The starting design was a 65-residue minibinder that lay with two helices against a biliverdin-producing heme oxygenase from Pedobacter, or possibly one domain of it.

Target: MENALSAAIKENTTPEHQQLEQLVISHLKQIRSDADYAQLLRNFYAYFSAVEAVCVPNISITGLIDLSSRRDSSFIARDITELGGNLDNLPAVVVPEINNLAQAMGAMYVIEGSVLGGPYIVKMLARLGIVNGVSFFSGYGAATGERWKEFVTALNSLSDPLAQQQAIFTAKETFANFQKVF

Starting design: MKKKKLSKEEQKELFAIAFEAMSKIFDAFIEEHDDGDDDDIYNYLLVFIRLGPDFFHLILNNSVV

Folding the sequences together gives this model.
Amino acid sequence: MENALSAAIKENTTPEHQQLEQLVISHLKQIRSDADYAQLLRNFYAYFSAVEAVCVPNISITGLIDLSSRRDSSFIARDITELGGNLDNLPAVVVPEINNLAQAMGAMYVIEGSVLGGPYIVKMLARLGIVNGVSFFSGYGAATGERWKEFVTALNSLSDPLAQQQAIFTAKETFANFQKVF
Amino acid sequence: MKKKKLSKEEQKELFAIAFEAMSKIFDAFIEEHDDGDDDDIYNYLLVFIRLGPDFFHLILNNSVV
Repeated sequence: MENALSAAIKENTTPEHQQLEQLVISHLKQIRSDADYAQLLRNFYAYFSAVEAVCVPNISITGLIDLSSRRDSSFIARDITELGGNLDNLPAVVVPEINNLAQAMGAMYVIEGSVLGGPYIVKMLARLGIVNGVSFFSGYGAATGERWKEFVTALNSLSDPLAQQQAIFTAKETFANFQKVF
Repeated sequence: MKKKKLSKEEQKELFAIAFEAMSKIFDAFIEEHDDGDDDDIYNYLLVFIRLGPDFFHLILNNSVV
């Protein structure tokens, strides 16, 4: 039996992940304008920027993966501005406890994985006539699988059972808390 | 099952092919339902969002032919 951490995280977070997906879809169904879309992006930005702020330092100091080329939450901020929105009065966010590499990698699993469906969201927005502010969801294009593989490979290098449990718990909390910004 | 491990370059090419194939299939589903039934289209969106990670995981762990 293969006991990869990424597979364990996926298995142990399936309920929270599926609840989040359905919530995001329900909000997408309500989008009628650039302003509606910008509001969805404001919710994503509030959460992603807060989680990244605690995760990135805990990962970068280790050298485990190179985060310098990530399409991070700054892409969301630029998209919001392009749509005529702003970053005032963002929703409150709950960030899990993240004090080490394992917890940071667990939370980043959620962040890195949550936007793999972005290109399909871009296509849906185009049907609504919304063609601006799509740089974040457009993601890495054809390089998407390669970028995900790089992250998963780094995640699966965490072999200590306690570190693995911390990553799983933090990923679960990160999915659950994401719902709260909607 | 006996599998030849794909090289790094071969995996990269398969990821790109998979991305483009999924994109084209999604476009076809959207075109088929472009006559105004939005509920079906959002169901396809949910399916494709969920399938993408699983398909990449399959490539990572197996040779895909």

All structures and binding outcomes described here were computed, not measured. The binder's first helix set phenylalanines against the target around Tyr120 and Gly145. Its second covered target Ile25, Ile121 and Met124 with largely nonpolar side chains, and salt bridges ringed the interface. Below, substituted residues are the binder's and their contact partners are the target's.

## Mutant 1

In p.Gln11Arg/p.Ala16Val/p.Asp38Tyr, Gln11 had hydrogen-bonded to target Lys149, Ala16 had grazed Ala142, and Asp38 had paired with Arg127. The mutant was a poorer predicted binder than the start and could not be placed reliably. An arginine beside Lys149 may have introduced charge repulsion.

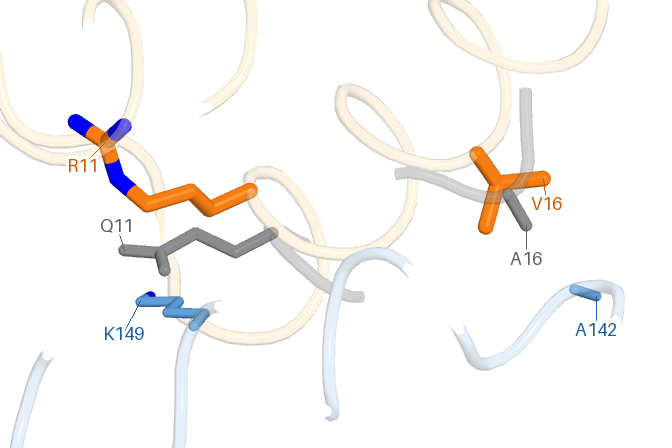
p.Gln11Arg and p.Ala16Val near target Ala142 and Lys149, with old side chains gray, new ones orange and target residues blue. Here and below, any dashes link polar atoms that lie close in one sampled model; only those that persist from model to model count as bonds in the text.

## Mutant 2

Before p.Phe26Asp/p.Leu45Val/p.Phe48Ile, all three residues had touched target Tyr120, with Phe26 and Leu45 also reaching Met124. A much poorer predicted binder resulted, with no dependable pose. Shrinking three hydrophobic side chains and charging one probably disrupted this central patch.

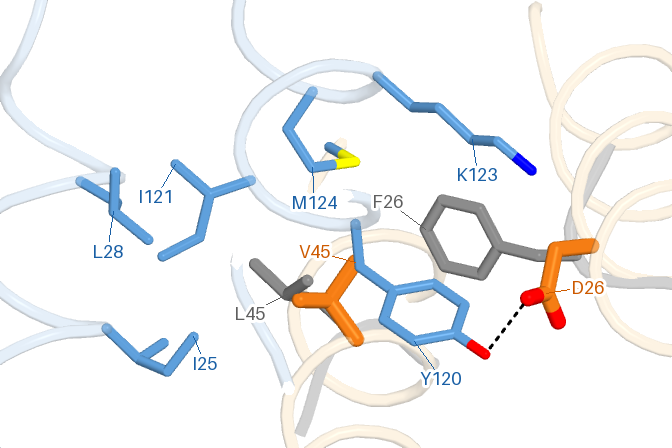
p.Leu45Val and p.Phe26Asp with target Ile25, Tyr120 and Met124.

## Mutant 3

The substitutions p.Phe19His/p.Ile30Glu/p.Phe56Gln replaced Phe19 on target Pro119, Gly141 and Ala142, Ile30 at the edge of Met124 and Arg127, and Phe56 on Thr144 and Gly145. This was a far poorer predicted binder, and its position was uncertain. Turning three nonpolar residues polar together may have cost too much hydrophobic burial.

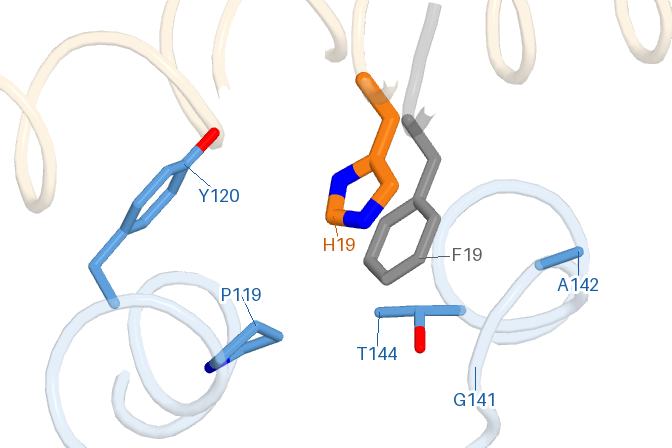
p.Phe19His with target Pro119, Gly141 and Ala142.

## Mutant 4

In p.Phe19His/p.Phe48Met/p.Arg50Thr, Phe19 changed again, along with Phe48 on target Tyr120 and Arg50, which had touched Gln18 and formed a salt bridge with Glu21. The combination made a poorer predicted binder. Met48 kept Tyr120, but His19 lost Pro119 and Thr50 only brushed Glu21. The missing salt bridge plausibly contributed.

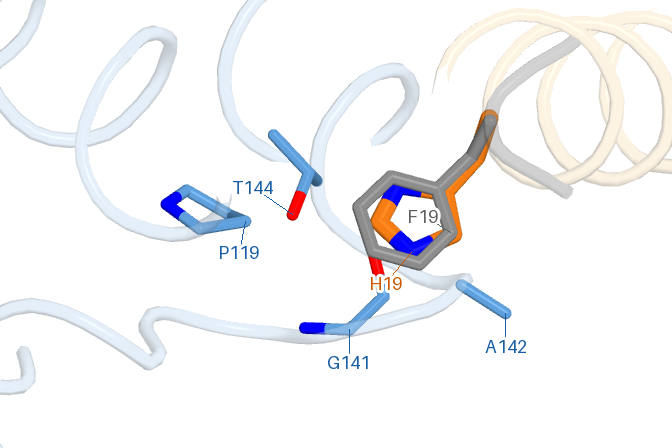
p.Phe19His beside target Pro119, Gly141, Ala142 and Thr144.

## Mutant 5

With p.Phe19Thr/p.Met22Leu/p.Ser23Thr, Phe19 was exchanged alongside Met22, which had skimmed target Tyr120, and Ser23, which had hydrogen-bonded to Lys123. The model rated it a poorer binder. Thr19 made no lasting contact, Leu22 remained marginal, and Thr23 touched Lys123 without the hydrogen bond. Either lost interaction could have mattered.

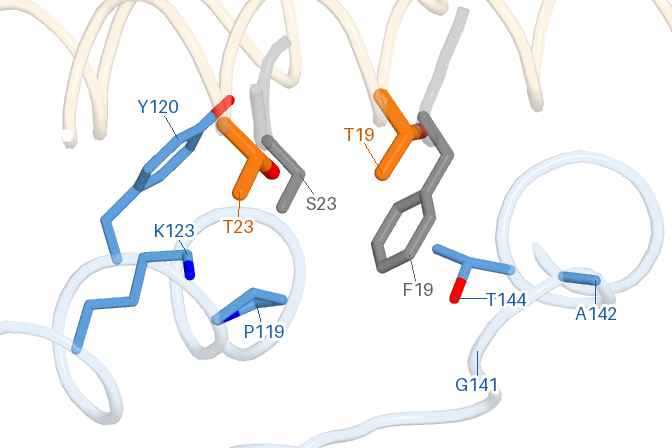
p.Phe19Thr and p.Ser23Thr near target Pro119 and Lys123.

## Mutant 6

In p.Phe19Thr/p.Asp34Gly/p.Tyr42Phe, the same Phe19 substitution joined changes to loop residue Asp34, paired with target Arg127, and Tyr42, nestled among Ile25, Leu28, Lys29 and Met124. It too was a poorer predicted binder. Phe42 retained all four partners, while Gly34 offered Arg127 a backbone hydrogen bond instead of a charge. That exchange and the again disengaged Thr19 were the likelier costs.

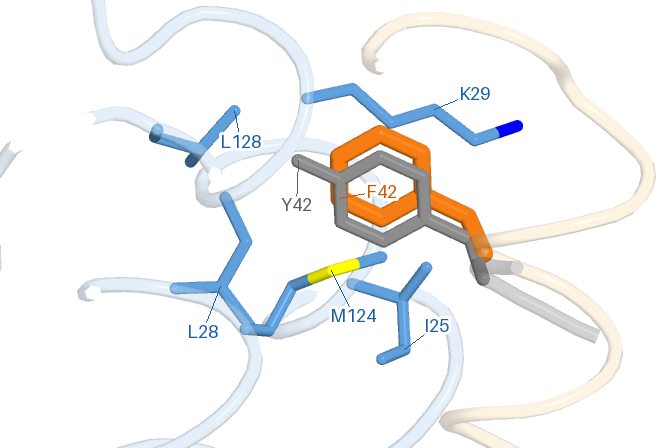
p.Tyr42Phe among target Ile25, Leu28, Lys29 and Met124.

## Mutant 7

The second-helix substitutions p.Phe48Val/p.Ile49Met/p.Pro53Tyr altered Phe48 on target Tyr120, Ile49 on Gly117 and Ile121, and Pro53 on Leu116. A better predicted binder emerged, and it replaced the start as the best design so far. Val48 still met Tyr120, and Met49 added it as a partner. Tyr53 kept Leu116, reached Lys10 and His17, and hydrogen-bonded to Tyr109. This wider reach, and perhaps removing a proline from a helix, could explain the gain, although no substitution was tested alone.

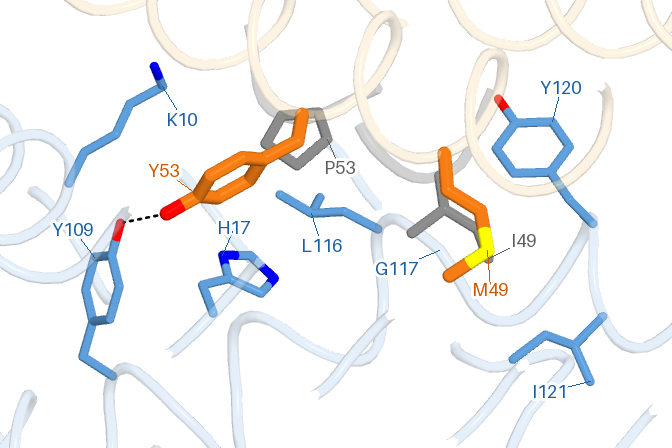
p.Ile49Met and p.Pro53Tyr with target Lys10, His17, Tyr109, Leu116 and Tyr120.

## Mutant 8

Built on mutant 7, p.Lys12Gln/p.Phe19Leu/p.Phe56Asn changed Lys12, now scarcely touching target Glu146, Phe19 on Pro119, Tyr120 and Thr144, and Phe56 on Leu116, Gly145 and Trp148. It was a comparable predicted binder and was not kept. Gln12 and Leu19 made only glancing contacts, and Asn56 retained just Leu116. Binder Phe15 regained target Lys149, but the contacts did not explain why losing two rings cost so little.

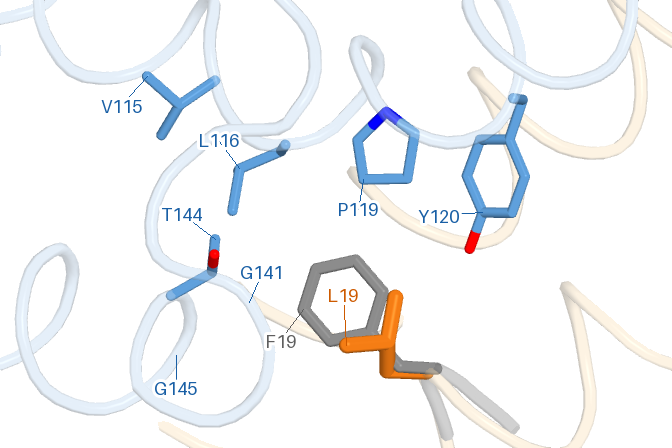
p.Phe19Leu near target Pro119, Tyr120 and Gly141.

## Mutant 9

In p.Phe15Asn/p.Asp37Ala/p.Tyr42Gln, Phe15 had rested on target Gly145, Asp37 had lacked a stable partner, and Tyr42 had covered Ile25, Leu28, Lys29 and Met124. This gave a far poorer predicted binder than mutant 7, without a trustworthy pose. The amides were probably weak replacements for rings on these nonpolar surfaces.

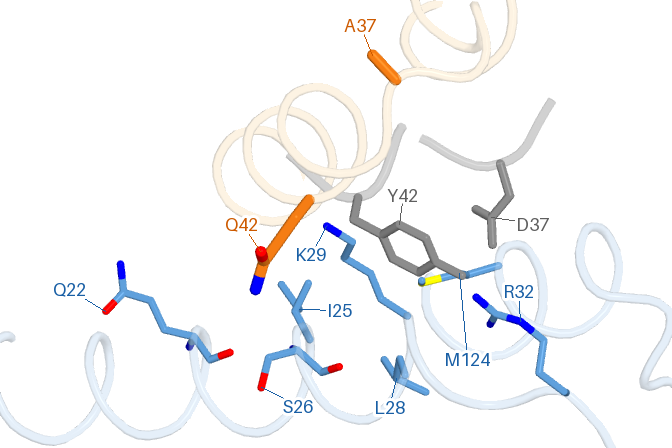
p.Tyr42Gln and p.Asp37Ala near target Ile25, Leu28, Lys29 and Met124.

## Mutant 10

Before p.Gln11Tyr/p.Phe56Gln/p.Asn61Leu, Gln11 had hydrogen-bonded to target Lys149, Phe56 had touched Leu116, Gly145 and Trp148, and Asn61 had grazed Ala7. The result was a poorer predicted binder. Tyr11 hydrogen-bonded to the Gly145 backbone instead, Gln56 kept only Leu116, and Leu61 stayed peripheral. Because Asn56 had been tolerated in mutant 8, losing that ring seemed an incomplete explanation.

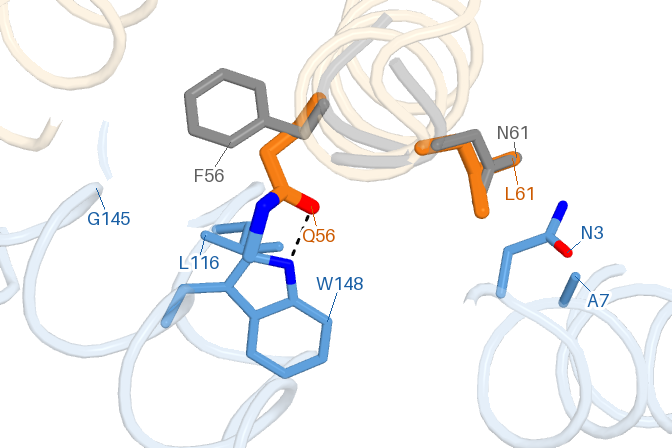
p.Phe56Gln and p.Asn61Leu with target Ala7, Leu116, Gly145 and Trp148.

## Mutant 11

The substitutions p.Phe15His/p.Phe19Trp/p.Met22Val affected Phe15 on target Gly145, Phe19 on Pro119, Tyr120 and Thr144, and Met22 on Tyr120. Compared with mutant 7, this was a poorer predicted binder. His15 and Val22 kept their partners, but Trp19 held only Pro119. Hydrogen bonds to target Lys149 and Lys123 also disappeared, suggesting that the first helix sat less well.

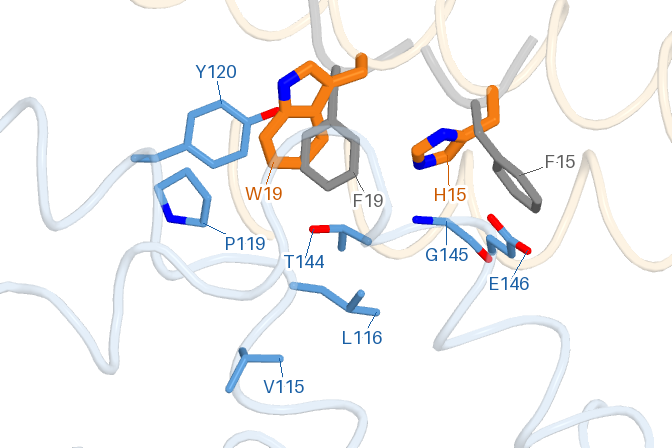
p.Phe19Trp and p.Phe15His with target Pro119, Tyr120 and Gly145.

## Mutant 12

In p.Gly36Asp/p.Arg50Trp/p.Tyr53Arg, Gly36 had brushed target Arg127, Arg50 had engaged Gln18 and Glu21, and Tyr53 had contacted Lys10, His17, Tyr109 and Leu116. The mutant was a much poorer predicted binder, with no reliable placement. Tryptophan could not preserve the Glu21 salt bridge, and Arg53 may have been repelled by Lys10.

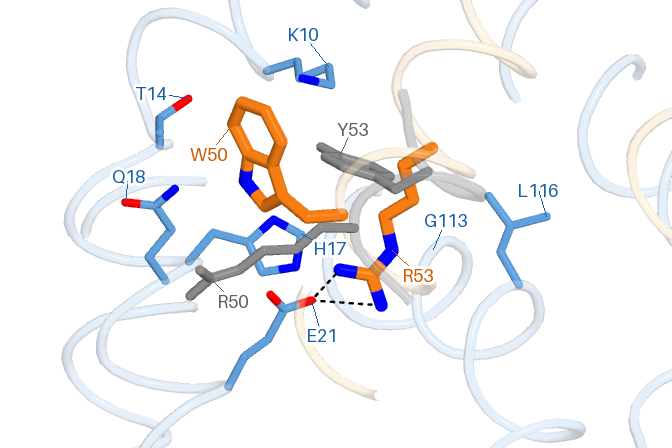
p.Tyr53Arg and p.Arg50Trp near target Lys10, His17, Gln18 and Glu21.

## Mutant 13

With p.Lys8Ile/p.Gln11Ala/p.Phe26His, the changes fell on Lys8, just within reach of target Lys149, Gln11, hydrogen-bonded to it, and Phe26, lying on Lys123 and Met124. They produced a poorer predicted binder. Ile8 remained marginal, Ala11 lost contact, and His26 shifted to Tyr120 and Met124. The lost hydrogen bond and more polar ring may have outweighed new contacts elsewhere.

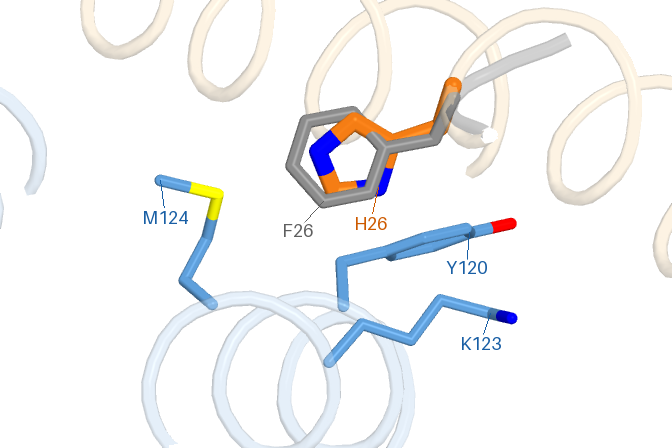
p.Phe26His with target Tyr120, Lys123 and Met124.

## Mutant 14

In p.Gly52Gln/p.Leu60Ala, Gly52 had made no consistent contact, while Leu60 had leaned on target Lys149 and Val152. This was a far better predicted binder than mutant 7 and became the best design so far. Gln52 lay against Leu116 and Tyr120, hydrogen-bonding to the former's backbone and to the latter. Ala60 kept both partners and added a backbone hydrogen bond to Lys149, and binder Asn61 gained one to target Asn156. Glutamine probably filled unused space while alanine let the helix settle closer, but their contributions were not separated.

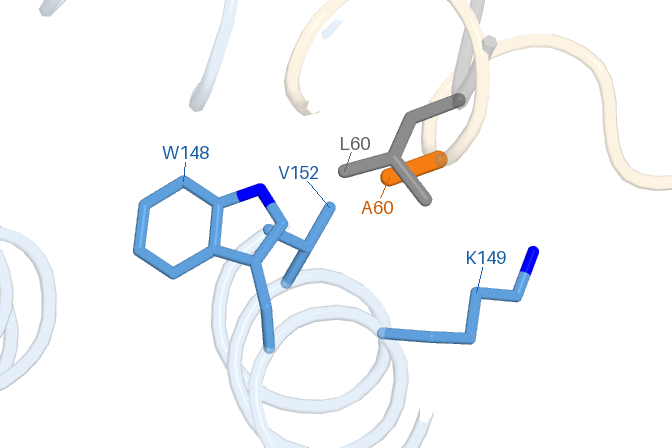
p.Leu60Ala with target Trp148, Lys149 and Val152.

## Mutant 15

Built on mutant 14, p.Met22Leu/p.Asp38Leu/p.Tyr42Phe replaced Met22 on target Tyr120, Asp38, now without a steady partner, and Tyr42 on Ile25, Leu28, Lys29 and Met124. It proved a better predicted binder and was kept. Leu22 and Phe42 preserved the old contacts, Leu38 reached Leu128, and binder Lys12 regained its salt bridge with target Glu146. The added hydrophobic contact was a plausible cause, though Leu38 was not isolated.

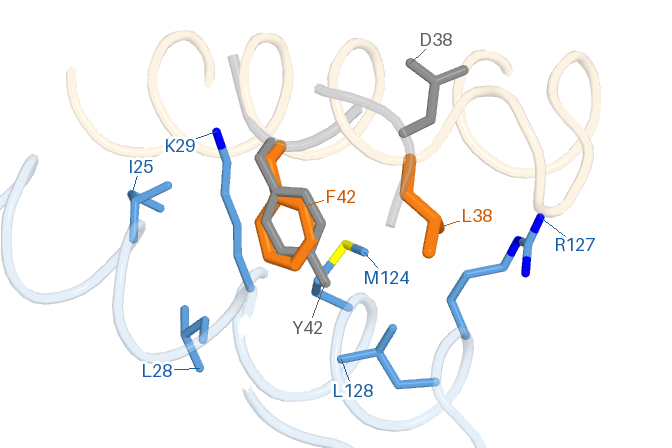
p.Tyr42Phe and p.Asp38Leu with target Ile25, Leu28, Met124 and Leu128.

## The final design and the target's preferences

Mutant 15, which carried the substitutions of mutants 7 and 14, was the best overall. It was a far better predicted binder than the start, with a confidently modelled interface.

Final design: MKKKKLSKEEQKELFAIAFEALSKIFDAFIEEHDDGDLDDIFNYLLVVMRLQYDFFHLIANNSVV

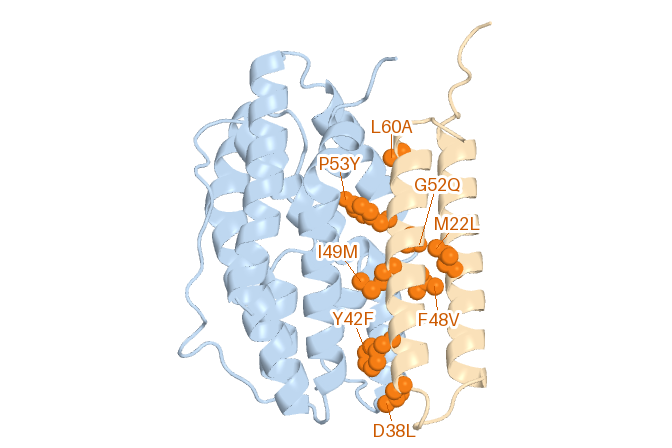
The whole final complex, with the target pale blue, the binder pale orange and side chains differing from the start as orange spheres.

The predictions favored hydrophobic cover over target Ile25, Tyr120, Ile121, Met124 and Leu128, supplied by binder Phe26, Leu38, Phe42, Leu45 and Met49. Valine sufficed at binder position 48, and position 42 needed no hydroxyl. Further along the second helix, they favored glutamine at 52 to hydrogen-bond with target Leu116 and Tyr120, tyrosine at 53 to reach His17 and Tyr109, and a small residue at 60 against Lys149. Binder Arg50 opposite target Glu21, and Gln11 and Phe15 near Lys149, appeared worth keeping, whereas Phe19 and Phe56 were replaceable in one combination.

The predictions disfavored polar replacements at binder positions 15, 26 and 42, stripping several hydrophobic contacts at once, and placing arginine beside target Lys10 or Lys149. Because every mutant combined substitutions, each single-position preference remained an inference.